The target is a DUF6455 domain-containing protein from Roseibium, shown here as the modelled sequence: MGWIDRMNERAALMGRMLETIDAMDPEQQGHSLARGLRTASGNCMNCKNAEACARWLDEHPEGTGMAPEICLNRTLFASWKKN

The starting design is an antibody Fv, with the heavy chain (HC) as VH and the light chain (LC) as VL: VH: EVQLQQSGAELVKPGASVKLSCTASGFTIKKDYIHWVKQRPEQGLEWIGRIYPKTGKIKYDPKFQGKATITADTSSNTAYLQLSSLTSEDTAVYYCARGYIIDYWGQGTTLTVSS VL: DIVLTQSQKFMSTSVGDRVSVTCKASQNIGDLLAWYQQKPGQSPKALIYSATNRFSGVPDRFTGSGSGTDFTLTISNVQSEDLAEYFCQQDFYPPVTFGGGTKLEIK

Predicted structure:
């Protein structure tokens, strides 16, 4: 019970982050993207800054180009953006 | 303890609009995703969209843009699905569901559109 | 849109058997696939998330496997209460989509 509630909370933060920074390319496919998503999910699960992440997301409803510096996935997500 | 209580069955005429409700208990919808899903026996499950009520951000399946309007009222802990310009194709059971990873479904609301 | 194909619409089995329900995605979705059970007259119930993880309260006889494009829900030691329709679902990229369903009948 508690584990799935935490997993769902962290999946939601990750999903919100990806939408806010416009980081998913729907044409990108393959094992490297699948591995990257697994890595990103793990980083969000272990992240100690969930409250700050949620607050940052609330403050950027219109979107922005990069994840905040506190985001463990900042560099990884930047690599998924279209040039 | 988590519950999504959906509004009762509706029988409506073509061309009308209807607004279905989904009231949560045991959690607050404000910081959670609420999805709407349409089910017809031969067409299966179709995702309509989702809302994150705290920010009001909504994502629709393009097939339902113009047909469906998803809203939420955090003070009543209730999400809504409005369907416009009803036709027989809108006859279905409509579910609300919670979670980014959907982990709980409401009991469903049967909508019948009949002349 | 990501299409999920459950090639078997109906399956028939007996109590105690092992049955596998398959789901094929039209593109690589990693492990972002869930399985839901819908018993007759009921709303869907969550079984599996992230391809392989059981939701709380789901019996051990339900096992998810696969990644990428090919996914399987295996029900070991089938019980009479497993009479249901089983759907896969992806949330890799919007719109969220579901498989067409597999109805499992118990002889």
């Amino acid at each position: 019970m508690g584990w799935i509630d935490r997993m769902n909370e962290r999946a939601a933060l990750m999903g919100r982050m990806l939408e806010t920074i416009d980081a998913m390319d729907p044409e990108q496919q393959g094992h490297s993207l699948a591995r990257g998503l697994r890595t990103a999910s793990g980083n969000c699960m272990n992240c100690k800054n969930a409250e700050a992440c949620a607050r940052w997301l609330d403050e950027h409803p219109e979107g922005t180009g990069m994840a905040p510096e506190i985001c463990l996935n900042r560099t990884l997500f930047a690599s998924w953006k279209k040039n | 303890e988590v519950q999504l209580q959906q509004s009762g069955a509706e029988l409506v005429k073509p061309g009308a609009s209807v607004k279905l409700s989904c009231t949560a208990s045991g959690f607050t919808i404000k910081k959670d995703y609420i999805h709407w899903v349409k089910q017809r026996p031969e067409q299966g499950l179709e995702w309509i969209g989702r809302i994150y009520p705290k920010t009001g951000k909504i994502k629709y399946d393009p097939k339902f843009q113009g047909k469906a309007t998803i809203t939420a009222d955090t003070s009543s802990n209730t999400a809504y699905l409005q369907l416009s310009s009803l036709t027989s194709e809108d006859t279905a059971v409509y579910y609300c569901a919670r979670g980014y990873i959907i982990d709980y479904w409401g009991q469903g609301t049967t909508l019948t559109v009949s002349s | 849109d990501i299409v999920l194909t459950q090639s078997q619409k109906f399956m028939s089995t007996s109590v105690g058997d092992r049955v596998s329900v398959t789901c094929k995605a039209s593109q690589n979705i990693g492990d972002l696939l869930a399985w839901y059970q819908q018993k007759p007259g009921q709303s869907p119930k969550a079984l599996i998330y992230s391809a392989t993880n059981r939701f709380s309260g789901v019996p051990d006889r339900f096992t998810g496997s696969g990644s990428g494009t090919d996914f399987t829900l295996t029900i070991s030691n089938v019980q009479s209460e497993d009479l249901a329709e089983y759907f896969c679902q992806q949330d890799f990229y919007p719109p969220v989509t579901f498989g067409g369903g597999t109805k499992l009948e118990i002889k």

Residues are numbered sequentially along each chain. Nobody has measured binding here: the structures and the effects of every change are a prediction model's output.

The site is largely helical. Its greasy parts include the target's Trp3, Ile4, Met7, Ala11, Ala12, Leu33, Ala34 and Leu37. Charged residues sit among them: Asp5, Arg16, Glu19, Arg38 and Asp58. Loops add Met24, Asp25, Pro26, Gln28, Gly30 and Pro61.

In the starting model, HC covers one side. Tyr33 and Tyr52 lie against the target's Arg16, Arg50 pairs with Glu19, Lys54 with Asp58, and the CDR-H3 backbone hydrogen-bonds to Asn8. LC covers the other side, with Tyr49 and Phe55 on Ile4, Phe92 on Leu33 and Leu37, Tyr93 on Met24 and Pro26, and Asp31 paired with Arg38.

## Candidate 1: CDR-H3, CDR-L2, CDR-L3

The changes were HC p.Gly99Phe / LC p.Phe55Leu / LC p.Phe92Tyr. Together they are predicted to destabilize the complex by a wide margin, so the starting design remained the template.

In the template, HC Gly99 only grazed the target's Asn8, LC Phe55 lay on Ile4, and LC Phe92 filled the space beside Leu33 and Leu37. The model could not place the candidate reliably, so its new contacts cannot be read. The large Phe99 side chain may have crowded the CDR-H3 contact, but the three effects are not separated.

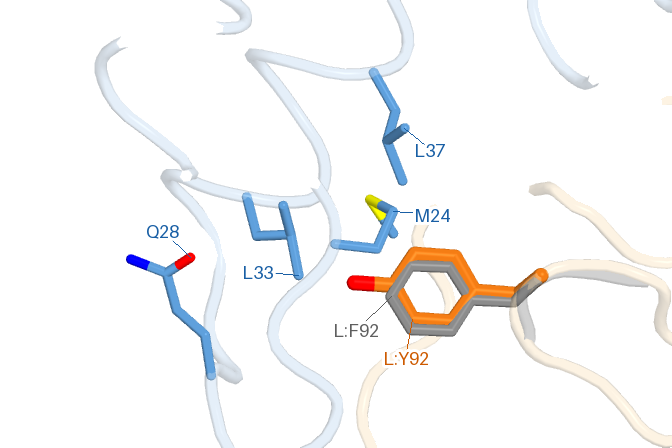
LC p.Phe92Tyr laid onto the earlier pose, with the old side chain gray, the new one orange, and the target's Met24, Gln28, Leu33 and Leu37 blue. In every panel, a dashed line is a polar contact in that particular model; a bond that most other predictions lack is treated as absent in the text.

## Candidate 2: CDR-H3, CDR-L1, CDR-L2

This candidate carried HC p.Arg98Asn / LC p.Asn28Lys / LC p.Phe55Leu. It is expected to be a much weaker binder, and the template did not change.

HC Arg98 had been close to the target's Asp5, LC Asn28 had lightly touched Gly30, His31 and Ala34, and LC Phe55 had covered Ile4. No trustworthy arrangement was predicted for the replacements. One plausible cost is the loss of Arg98's positive charge near acidic Asp5, though any of the three changes could have contributed.

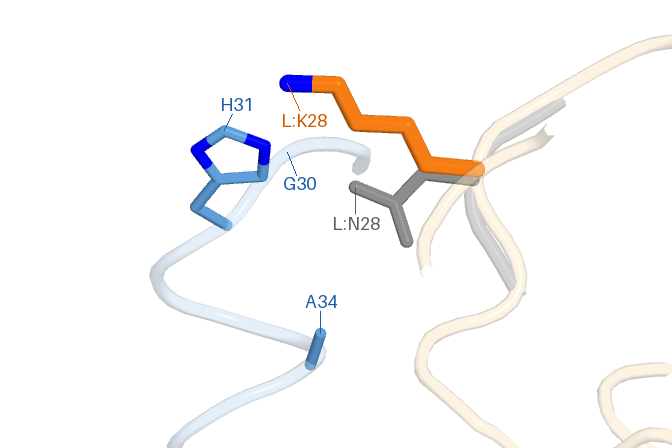
LC p.Asn28Lys laid onto the earlier pose, near the target's Gly30, His31 and Ala34.

## Candidate 3: CDR-H1, CDR-H2, CDR-L1

The set was HC p.Ile34Leu / HC p.Ile58Thr / LC p.Leu32Asp. Predicted affinity stayed about level, and the template was kept.

Neither HC position had a steady contact with the target, before or after. LC Leu32 had rested on the target's Leu37, and Asp32 gave that contact up. Meanwhile, the unchanged LC Tyr49 picked up packing against Trp3. That gain may have offset the lost greasy contact at Leu37.

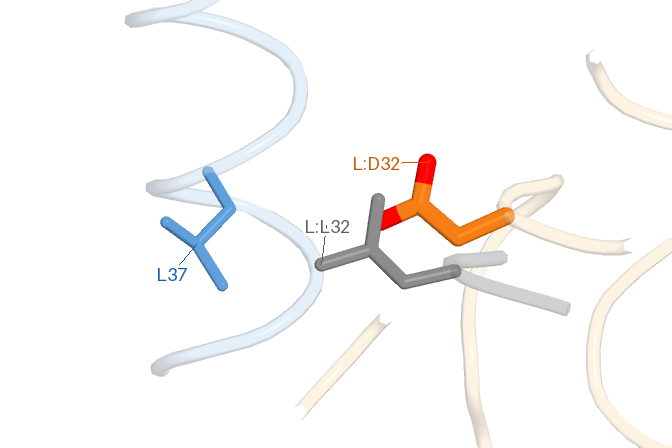
LC p.Leu32Asp beside the target's Leu37.

## Candidate 4: CDR-H3, LC framework

Here the changes were HC p.Ile101Met / HC p.Asp103Gly / LC p.Tyr49Arg. The result was a poorer predicted binder, and the template stood.

HC Ile101 had sat against the target's Ala11, with its backbone hydrogen-bonded to Asn8. HC Asp103 had also bonded to Asn8, while lying uncomfortably near the like-charged Asp5. LC Tyr49 had covered Ile4 and Met7. The new interface was too uncertain to interpret. A charged arginine probably suits the greasy Ile4 and Met7 less well than tyrosine, but the combination does not isolate that effect.

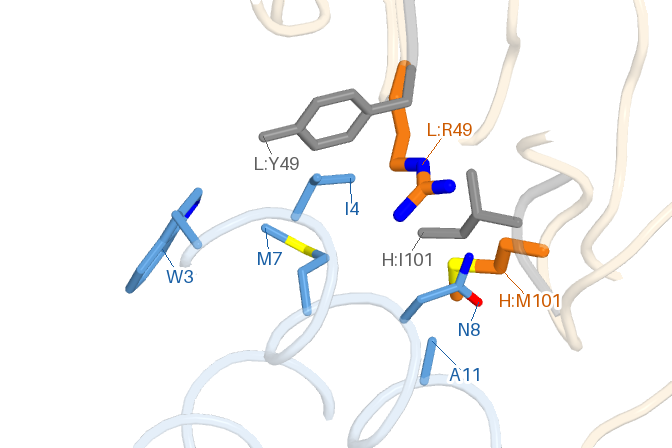
LC p.Tyr49Arg and HC p.Ile101Met laid onto the earlier pose, near the target's Trp3, Ile4, Met7, Asn8 and Ala11.

## Candidate 5: CDR-H3

A single change was made, HC p.Asp103Ala. It is expected to bind about as well as the template, which was retained.

Asp103 had hydrogen-bonded to the target's Asn8 but stood near Asp5, another negative charge. Ala103 made no steady contact. Elsewhere, HC Asp32 gained a hydrogen bond to Asn8 and LC Asp31 packed against Arg38, while HC Tyr33 lost its packing on Arg16 and HC Lys57 its bond to the Pro61 backbone. Removing the Asp103–Asp5 repulsion may have roughly paid for the lost hydrogen bond.

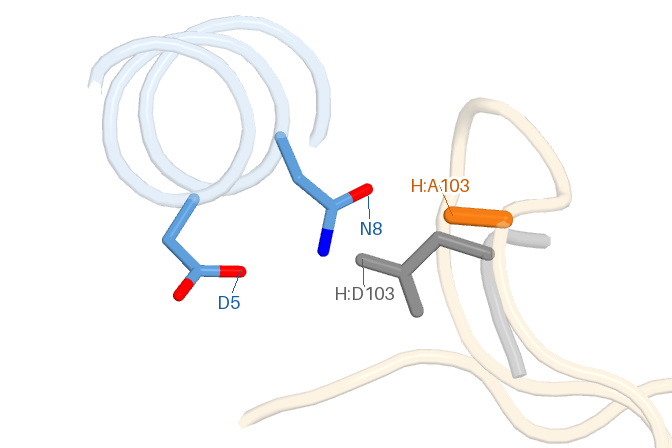
HC p.Asp103Ala near the target's Asp5 and Asn8.

## Candidate 6: CDR-H3

The only change was HC p.Gly99Ala. It gave a predicted gain in affinity and became the new template.

Position 99 lies in CDR-H3 beside the target's Asn8, and both glycine and alanine touched that residue only lightly. The visible differences were nearby: HC Ile101 now packed against Asn8 as well as Ala11, while HC Asp103 lost its hydrogen bond to Asn8. Alanine's small methyl group may favor the loop shape that brings Ile101 closer. Because nothing else changed, the predicted gain belongs to this substitution.

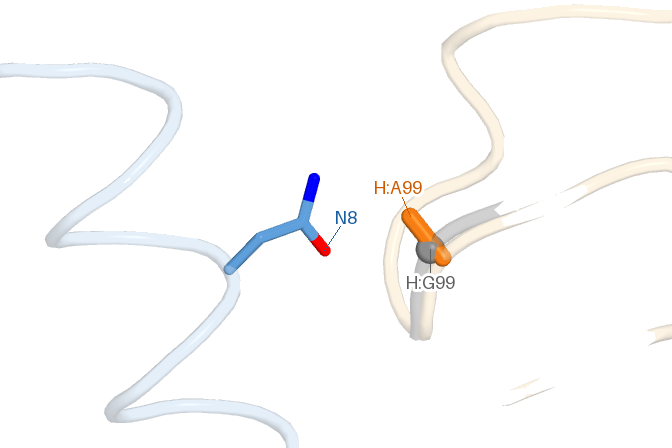
HC p.Gly99Ala beside the target's Asn8.

## Candidate 7: CDR-H1, CDR-H2

The changes were HC p.Tyr33Phe / HC p.Arg50Tyr / HC p.Lys59Arg. They are predicted to reduce affinity strongly, so the Ala99 design remained the template.

HC Tyr33 had packed on the target's Ala12 and Arg16, HC Arg50 had formed a salt bridge with Glu19, and HC Lys59 had come near Glu19. The model offered no dependable placement for the new side chains. Replacing Arg50 with uncharged tyrosine removes the partner for Glu19, a likely contributor, although the changes were not tested apart.

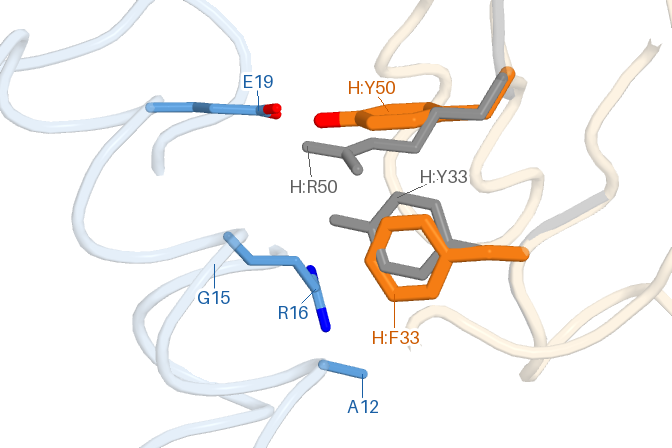
HC p.Tyr33Phe and HC p.Arg50Tyr laid onto the earlier pose, near the target's Ala12, Gly15, Arg16 and Glu19.

## Candidate 8: CDR-H2, CDR-L1

This set comprised HC p.Tyr52Leu / LC p.Asn28Gly / LC p.Leu32Val. It is expected to be a far weaker binder, and the template was unchanged.

HC Tyr52 had both packed on the target's Arg16 and hydrogen-bonded to it. LC Asn28 had done the same with His31, while LC Leu32 had no steady contact. The candidate's own contacts could not be resolved with confidence. Leucine cannot replace tyrosine's hydrogen bond to Arg16, which may explain part of the loss; removing the Asn28 side chain may matter too.

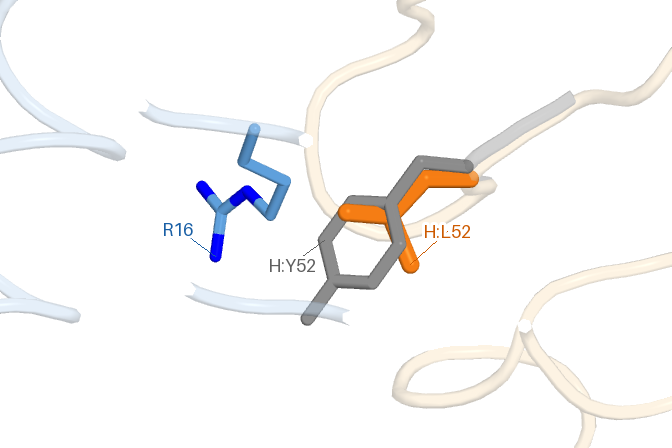
HC p.Tyr52Leu laid onto the earlier pose, beside the target's Arg16.

## Candidate 9: CDR-L1

LC p.Gly30Ala was tried alone. There was no clear shift in predicted affinity, and the template was kept.

Gly30 had just reached the target's Ala34, and Ala30 packed against it more firmly. This added contact is small and greasy on both sides, so it is chemically compatible. Its small size may be why it brought no visible benefit.

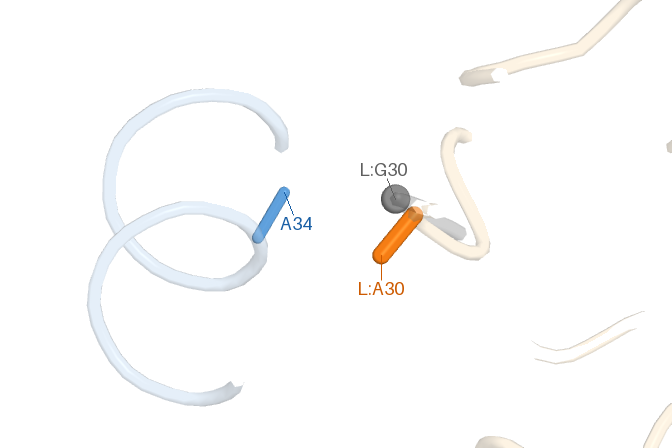
LC p.Gly30Ala beside the target's Ala34.

## Candidate 10: CDR-H2, CDR-H3

The changes were HC p.Lys54Arg / HC p.Ala99Tyr / HC p.Tyr100Trp. They led to a large predicted loss, and the template stayed in place.

HC Lys54 had paired with the target's Asp58. HC Ala99 had skimmed Asn8, and HC Tyr100 had packed across Ala11, Ala12 and Gly15 while its backbone bonded to Asn8. The predicted pose was not reliable enough to show what replaced those contacts. Arg54 keeps the positive charge, so the added bulk at positions 99 and 100 is the more likely problem, though this is not proven by the set.

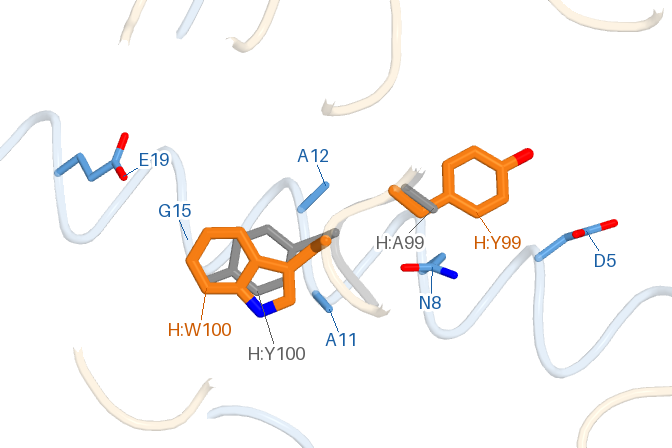
HC p.Tyr100Trp and HC p.Ala99Tyr laid onto the earlier pose, near the target's Asp5, Asn8, Ala11, Ala12, Gly15 and Glu19.

## Candidate 11: CDR-H1, CDR-L1, CDR-L3

The candidate combined HC p.Tyr33Phe / LC p.Asn28Asp / LC p.Tyr93Arg. It was a better predicted binder, and all three changes passed into the template.

HC Phe33 kept the packing on the target's Ala12 and Arg16. LC Asp28 held the hydrogen bond and packing at His31 and added contact with Gly30. LC Arg93 exchanged Tyr93's packing on Met24 and Pro26 for a side-chain hydrogen bond to the Gln28 backbone. That new polar contact may have helped, but the gain cannot be assigned to one change. It does show that Phe33 is tolerated in this setting, despite its presence in the unsuccessful candidate 7.

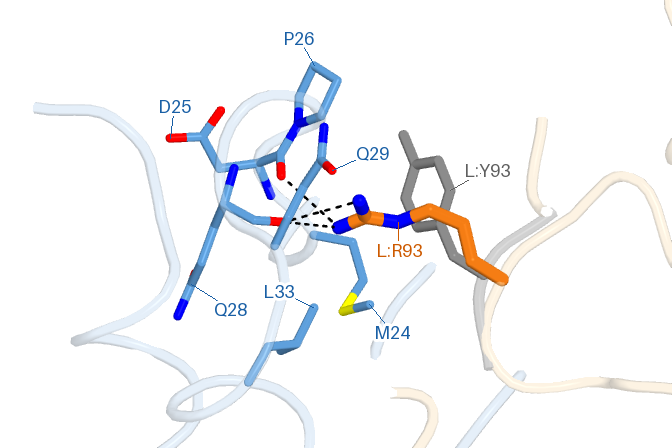
LC p.Tyr93Arg near the target's Met24, Asp25, Pro26, Gln28, Gln29 and Leu33.

## Candidate 12: CDR-H2, CDR-H3

The changes were HC p.Lys57Phe / HC p.Ala99Asn / HC p.Ile101Gln. The candidate is predicted to destabilize the complex severely, and the template did not move.

HC Lys57 had made slight contact with the target's Glu19 and Pro61, and HC Ala99 with Asn8. HC Ile101 had been more engaged, packing on Asn8 and Ala11 while its backbone bonded to Asn8. The replacements had no reliable predicted positions. Polar glutamine is probably a poorer match than isoleucine for Ala11, but the other two changes may also have contributed.

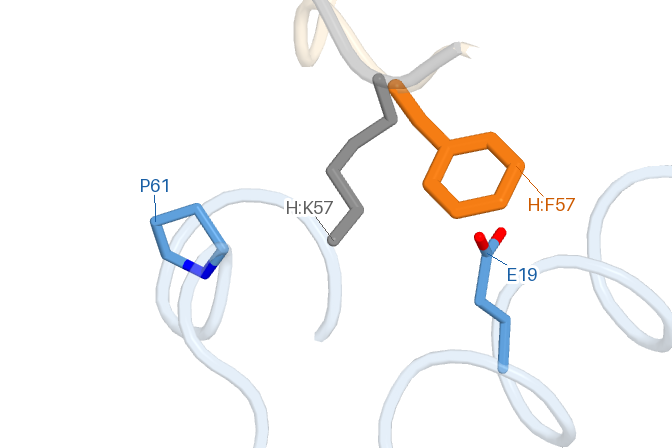
HC p.Lys57Phe laid onto the earlier pose, near the target's Glu19 and Pro61.

## Candidate 13: CDR-L1, CDR-L3

Two changes were made, LC p.Asp31Glu / LC p.Asp91Tyr. The pair is predicted to stabilize the complex and became the new template.

In the template, Asp31 had no steady contact, whereas Glu31 formed a salt bridge with the target's Arg38. Glutamate carries the same charge on a longer side chain, which may have helped it engage Arg38. Position 91 had no steady contact before or after, so the interface does not show what Tyr91 contributed, and its share remains open.

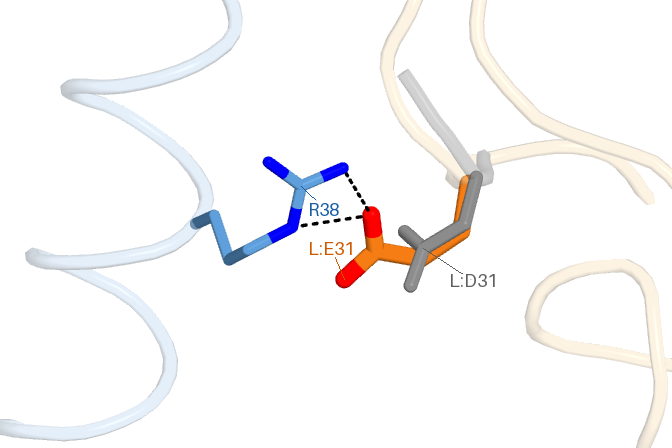
LC p.Asp31Glu beside the target's Arg38.

## Candidate 14: CDR-H1, CDR-H2, CDR-L3

This set was HC p.Phe33Lys / HC p.Tyr52Phe / LC p.Arg93Lys. It is expected to reduce affinity greatly, so the template was retained.

HC Phe33 had packed on the target's Ala12 and Arg16, and HC Tyr52 had packed on and hydrogen-bonded to Arg16. LC Arg93 had rested on Met24 and bonded to the backbones of Asp25 and Gln28. The candidate's contacts could not be modelled with confidence. Lys33 would bring a positive charge toward Arg16, a probable source of repulsion, but the separate costs are unknown.

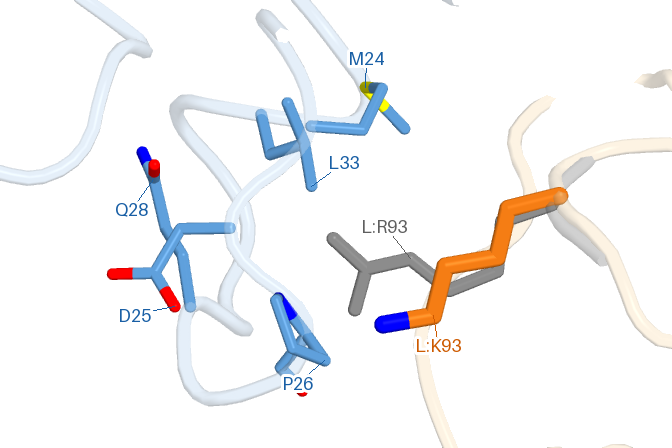
LC p.Arg93Lys laid onto the earlier pose, near the target's Met24, Asp25, Pro26, Gln28 and Leu33.

## Candidate 15: CDR-H2, CDR-L1

The changes were HC p.Thr55Ile / HC p.Ile58Thr / LC p.Gly30Ala. They produced a predicted gain and were carried forward into the template.

HC Thr55 had packed on the target's Asp58; Ile55 kept that contact and added Pro61. HC position 58 still made no steady contact. LC Ala30 now packed on Arg38, and the unchanged LC Asp28 gained a salt bridge to the same residue, while LC Gln27 lost its packing on the target's Gln29. Greasy Ile55 against Pro61 may account for some of the benefit, but the set does not settle how much.

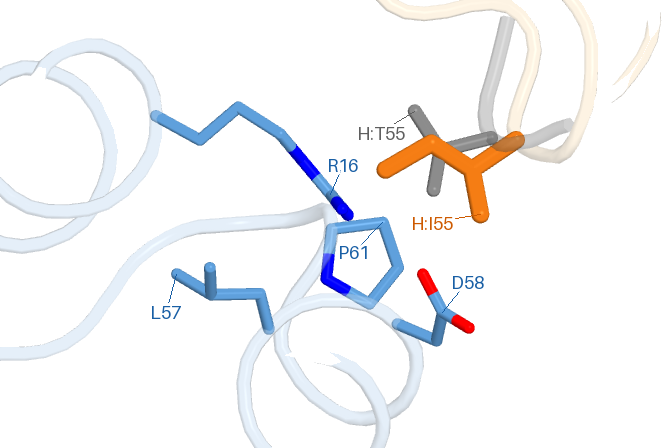
HC p.Thr55Ile near the target's Arg16, Leu57, Asp58 and Pro61.

## Candidate 16: CDR-L2

LC p.Thr52Ser was the sole change. Predicted binding was essentially the same, and the template was kept.

Neither Thr52 nor Ser52 made a steady contact with the target. Both are small and polar, so a level result is unsurprising.

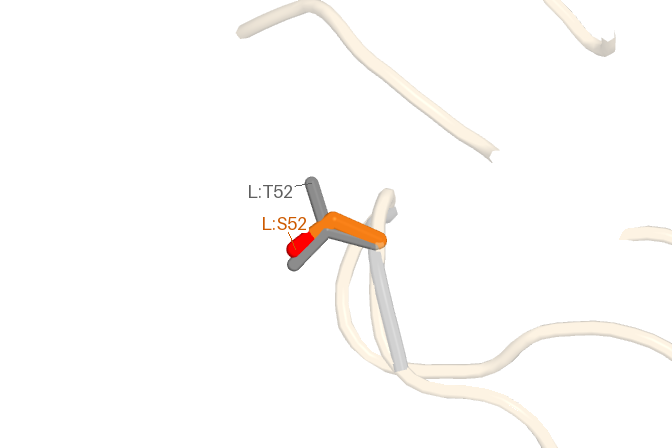
LC p.Thr52Ser, with no target residue close enough to be drawn.

## Candidate 17: CDR-H1, CDR-L1, CDR-L3

The changes were HC p.Asp32Asn / LC p.Asp28Asn / LC p.Phe92Leu. The candidate is expected to match the template closely, and the template was not replaced.

HC position 32 had no steady contact in either version. LC Asp28 had bonded to the target's His31, packed on His31 and Ala34, and paired with Arg38; Asn28 instead packed on Gly30 and bonded to its backbone. LC Phe92 had covered Leu33, Ala34 and Leu37, but Leu92 kept only Leu37. LC Ala30 moved its packing from Arg38 to Ala34. These contacts look weaker overall and do not explain the level prediction.

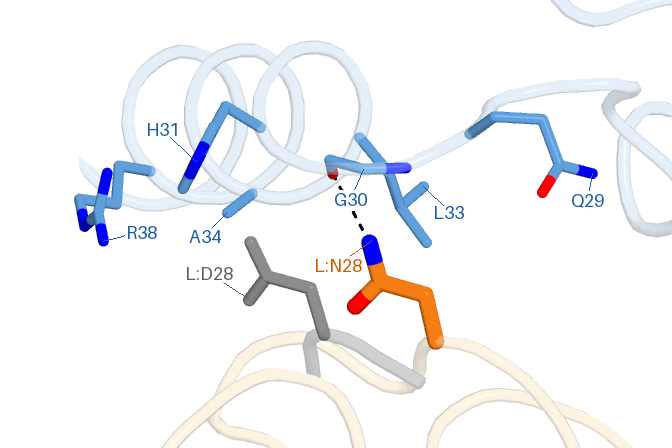
LC p.Asp28Asn near the target's Gln29, Gly30, His31, Leu33, Ala34 and Arg38.

## Candidate 18: CDR-L1, CDR-L2

This candidate carried LC p.Asp28Asn / LC p.Thr52Ser. It was a poorer predicted binder, and the template remained as it was.

Asn28 kept packing on the target's Ala34 but lost the contacts with His31 and the salt bridge with Arg38. Position 52 again touched nothing steadily, and Ser52 alone had been neutral in candidate 16. The loss of Asp28's negative charge opposite Arg38 is therefore the likelier cause. Candidate 17 tempers that reading, since Asn28 appeared there without a net predicted loss.

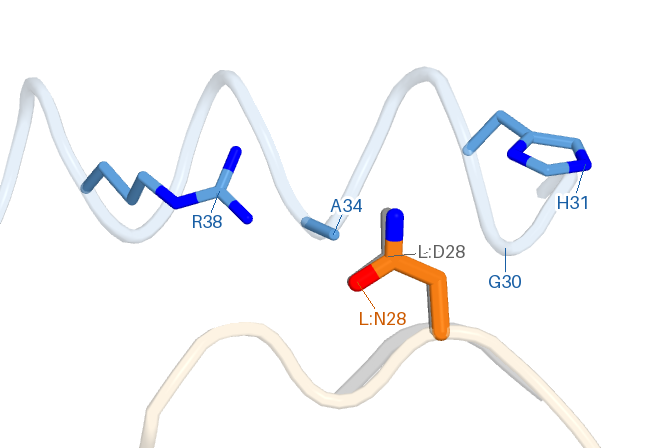
LC p.Asp28Asn near the target's Gly30, His31, Ala34 and Arg38.

## The resulting design

The best design overall was candidate 15, predicted to be a far stronger binder than the starting design: VH: EVQLQQSGAELVKPGASVKLSCTASGFTIKKDFIHWVKQRPEQGLEWIGRIYPKIGKTKYDPKFQGKATITADTSSNTAYLQLSSLTSEDTAVYYCARAYIIDYWGQGTTLTVSS VL: DIVLTQSQKFMSTSVGDRVSVTCKASQDIAELLAWYQQKPGQSPKALIYSATNRFSGVPDRFTGSGSGTDFTLTISNVQSEDLAEYFCQQYFRPPVTFGGGTKLEIK

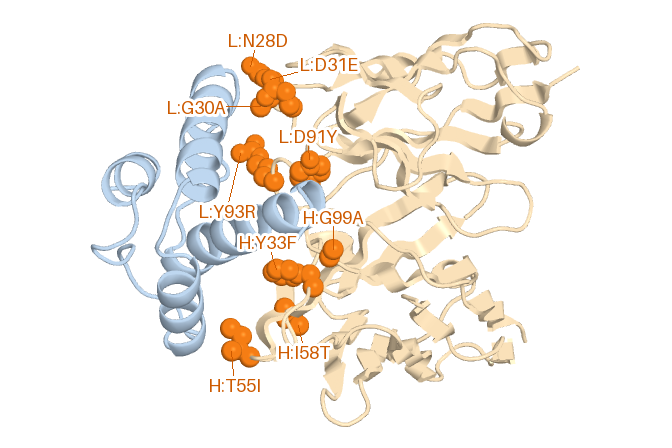
The whole final complex, with the target pale blue, the binder pale orange, and the side chains that differ from the start shown as orange spheres.

## What this target wants from a binder

On the heavy chain, the predictions favor an aromatic residue at 33 over the target's Ala12 and Arg16, and Tyr52 where it can also hydrogen-bond to Arg16. Opposite charges suit the flanks: Arg50 for Glu19 and Lys54 for Asp58. Ile55 adds a greasy contact with Pro61, and Lys57 can bond to that residue's backbone.

In CDR-H3, small Ala99 has the clearest support because it was tested alone. Phe, Tyr and Asn at 99 appeared only in heavily losing sets. Tyr100 and Ile101 are best kept against the helix around Asn8, Ala11 and Ala12. Asp103 seems dispensable, since alanine there was neutral.

On the light chain, an acidic residue at 31 and probably at 28 suits Arg38, with the evidence on Asn28 mixed. Tyr49 and Phe55 suit the greasy patch around Ile4. Phe92 covers Leu33, Ala34 and Leu37, although Leu92 was tolerated in one combination. Arg93 can bond to the Gln28 backbone; lysine there appeared only in a losing set.

The predictions advise against bulk at HC 99, positive charge facing Arg16, and loss of the charged partners for Glu19 and Arg38. Most of these warnings come from combined changes, so single substitutions would be the most useful next test.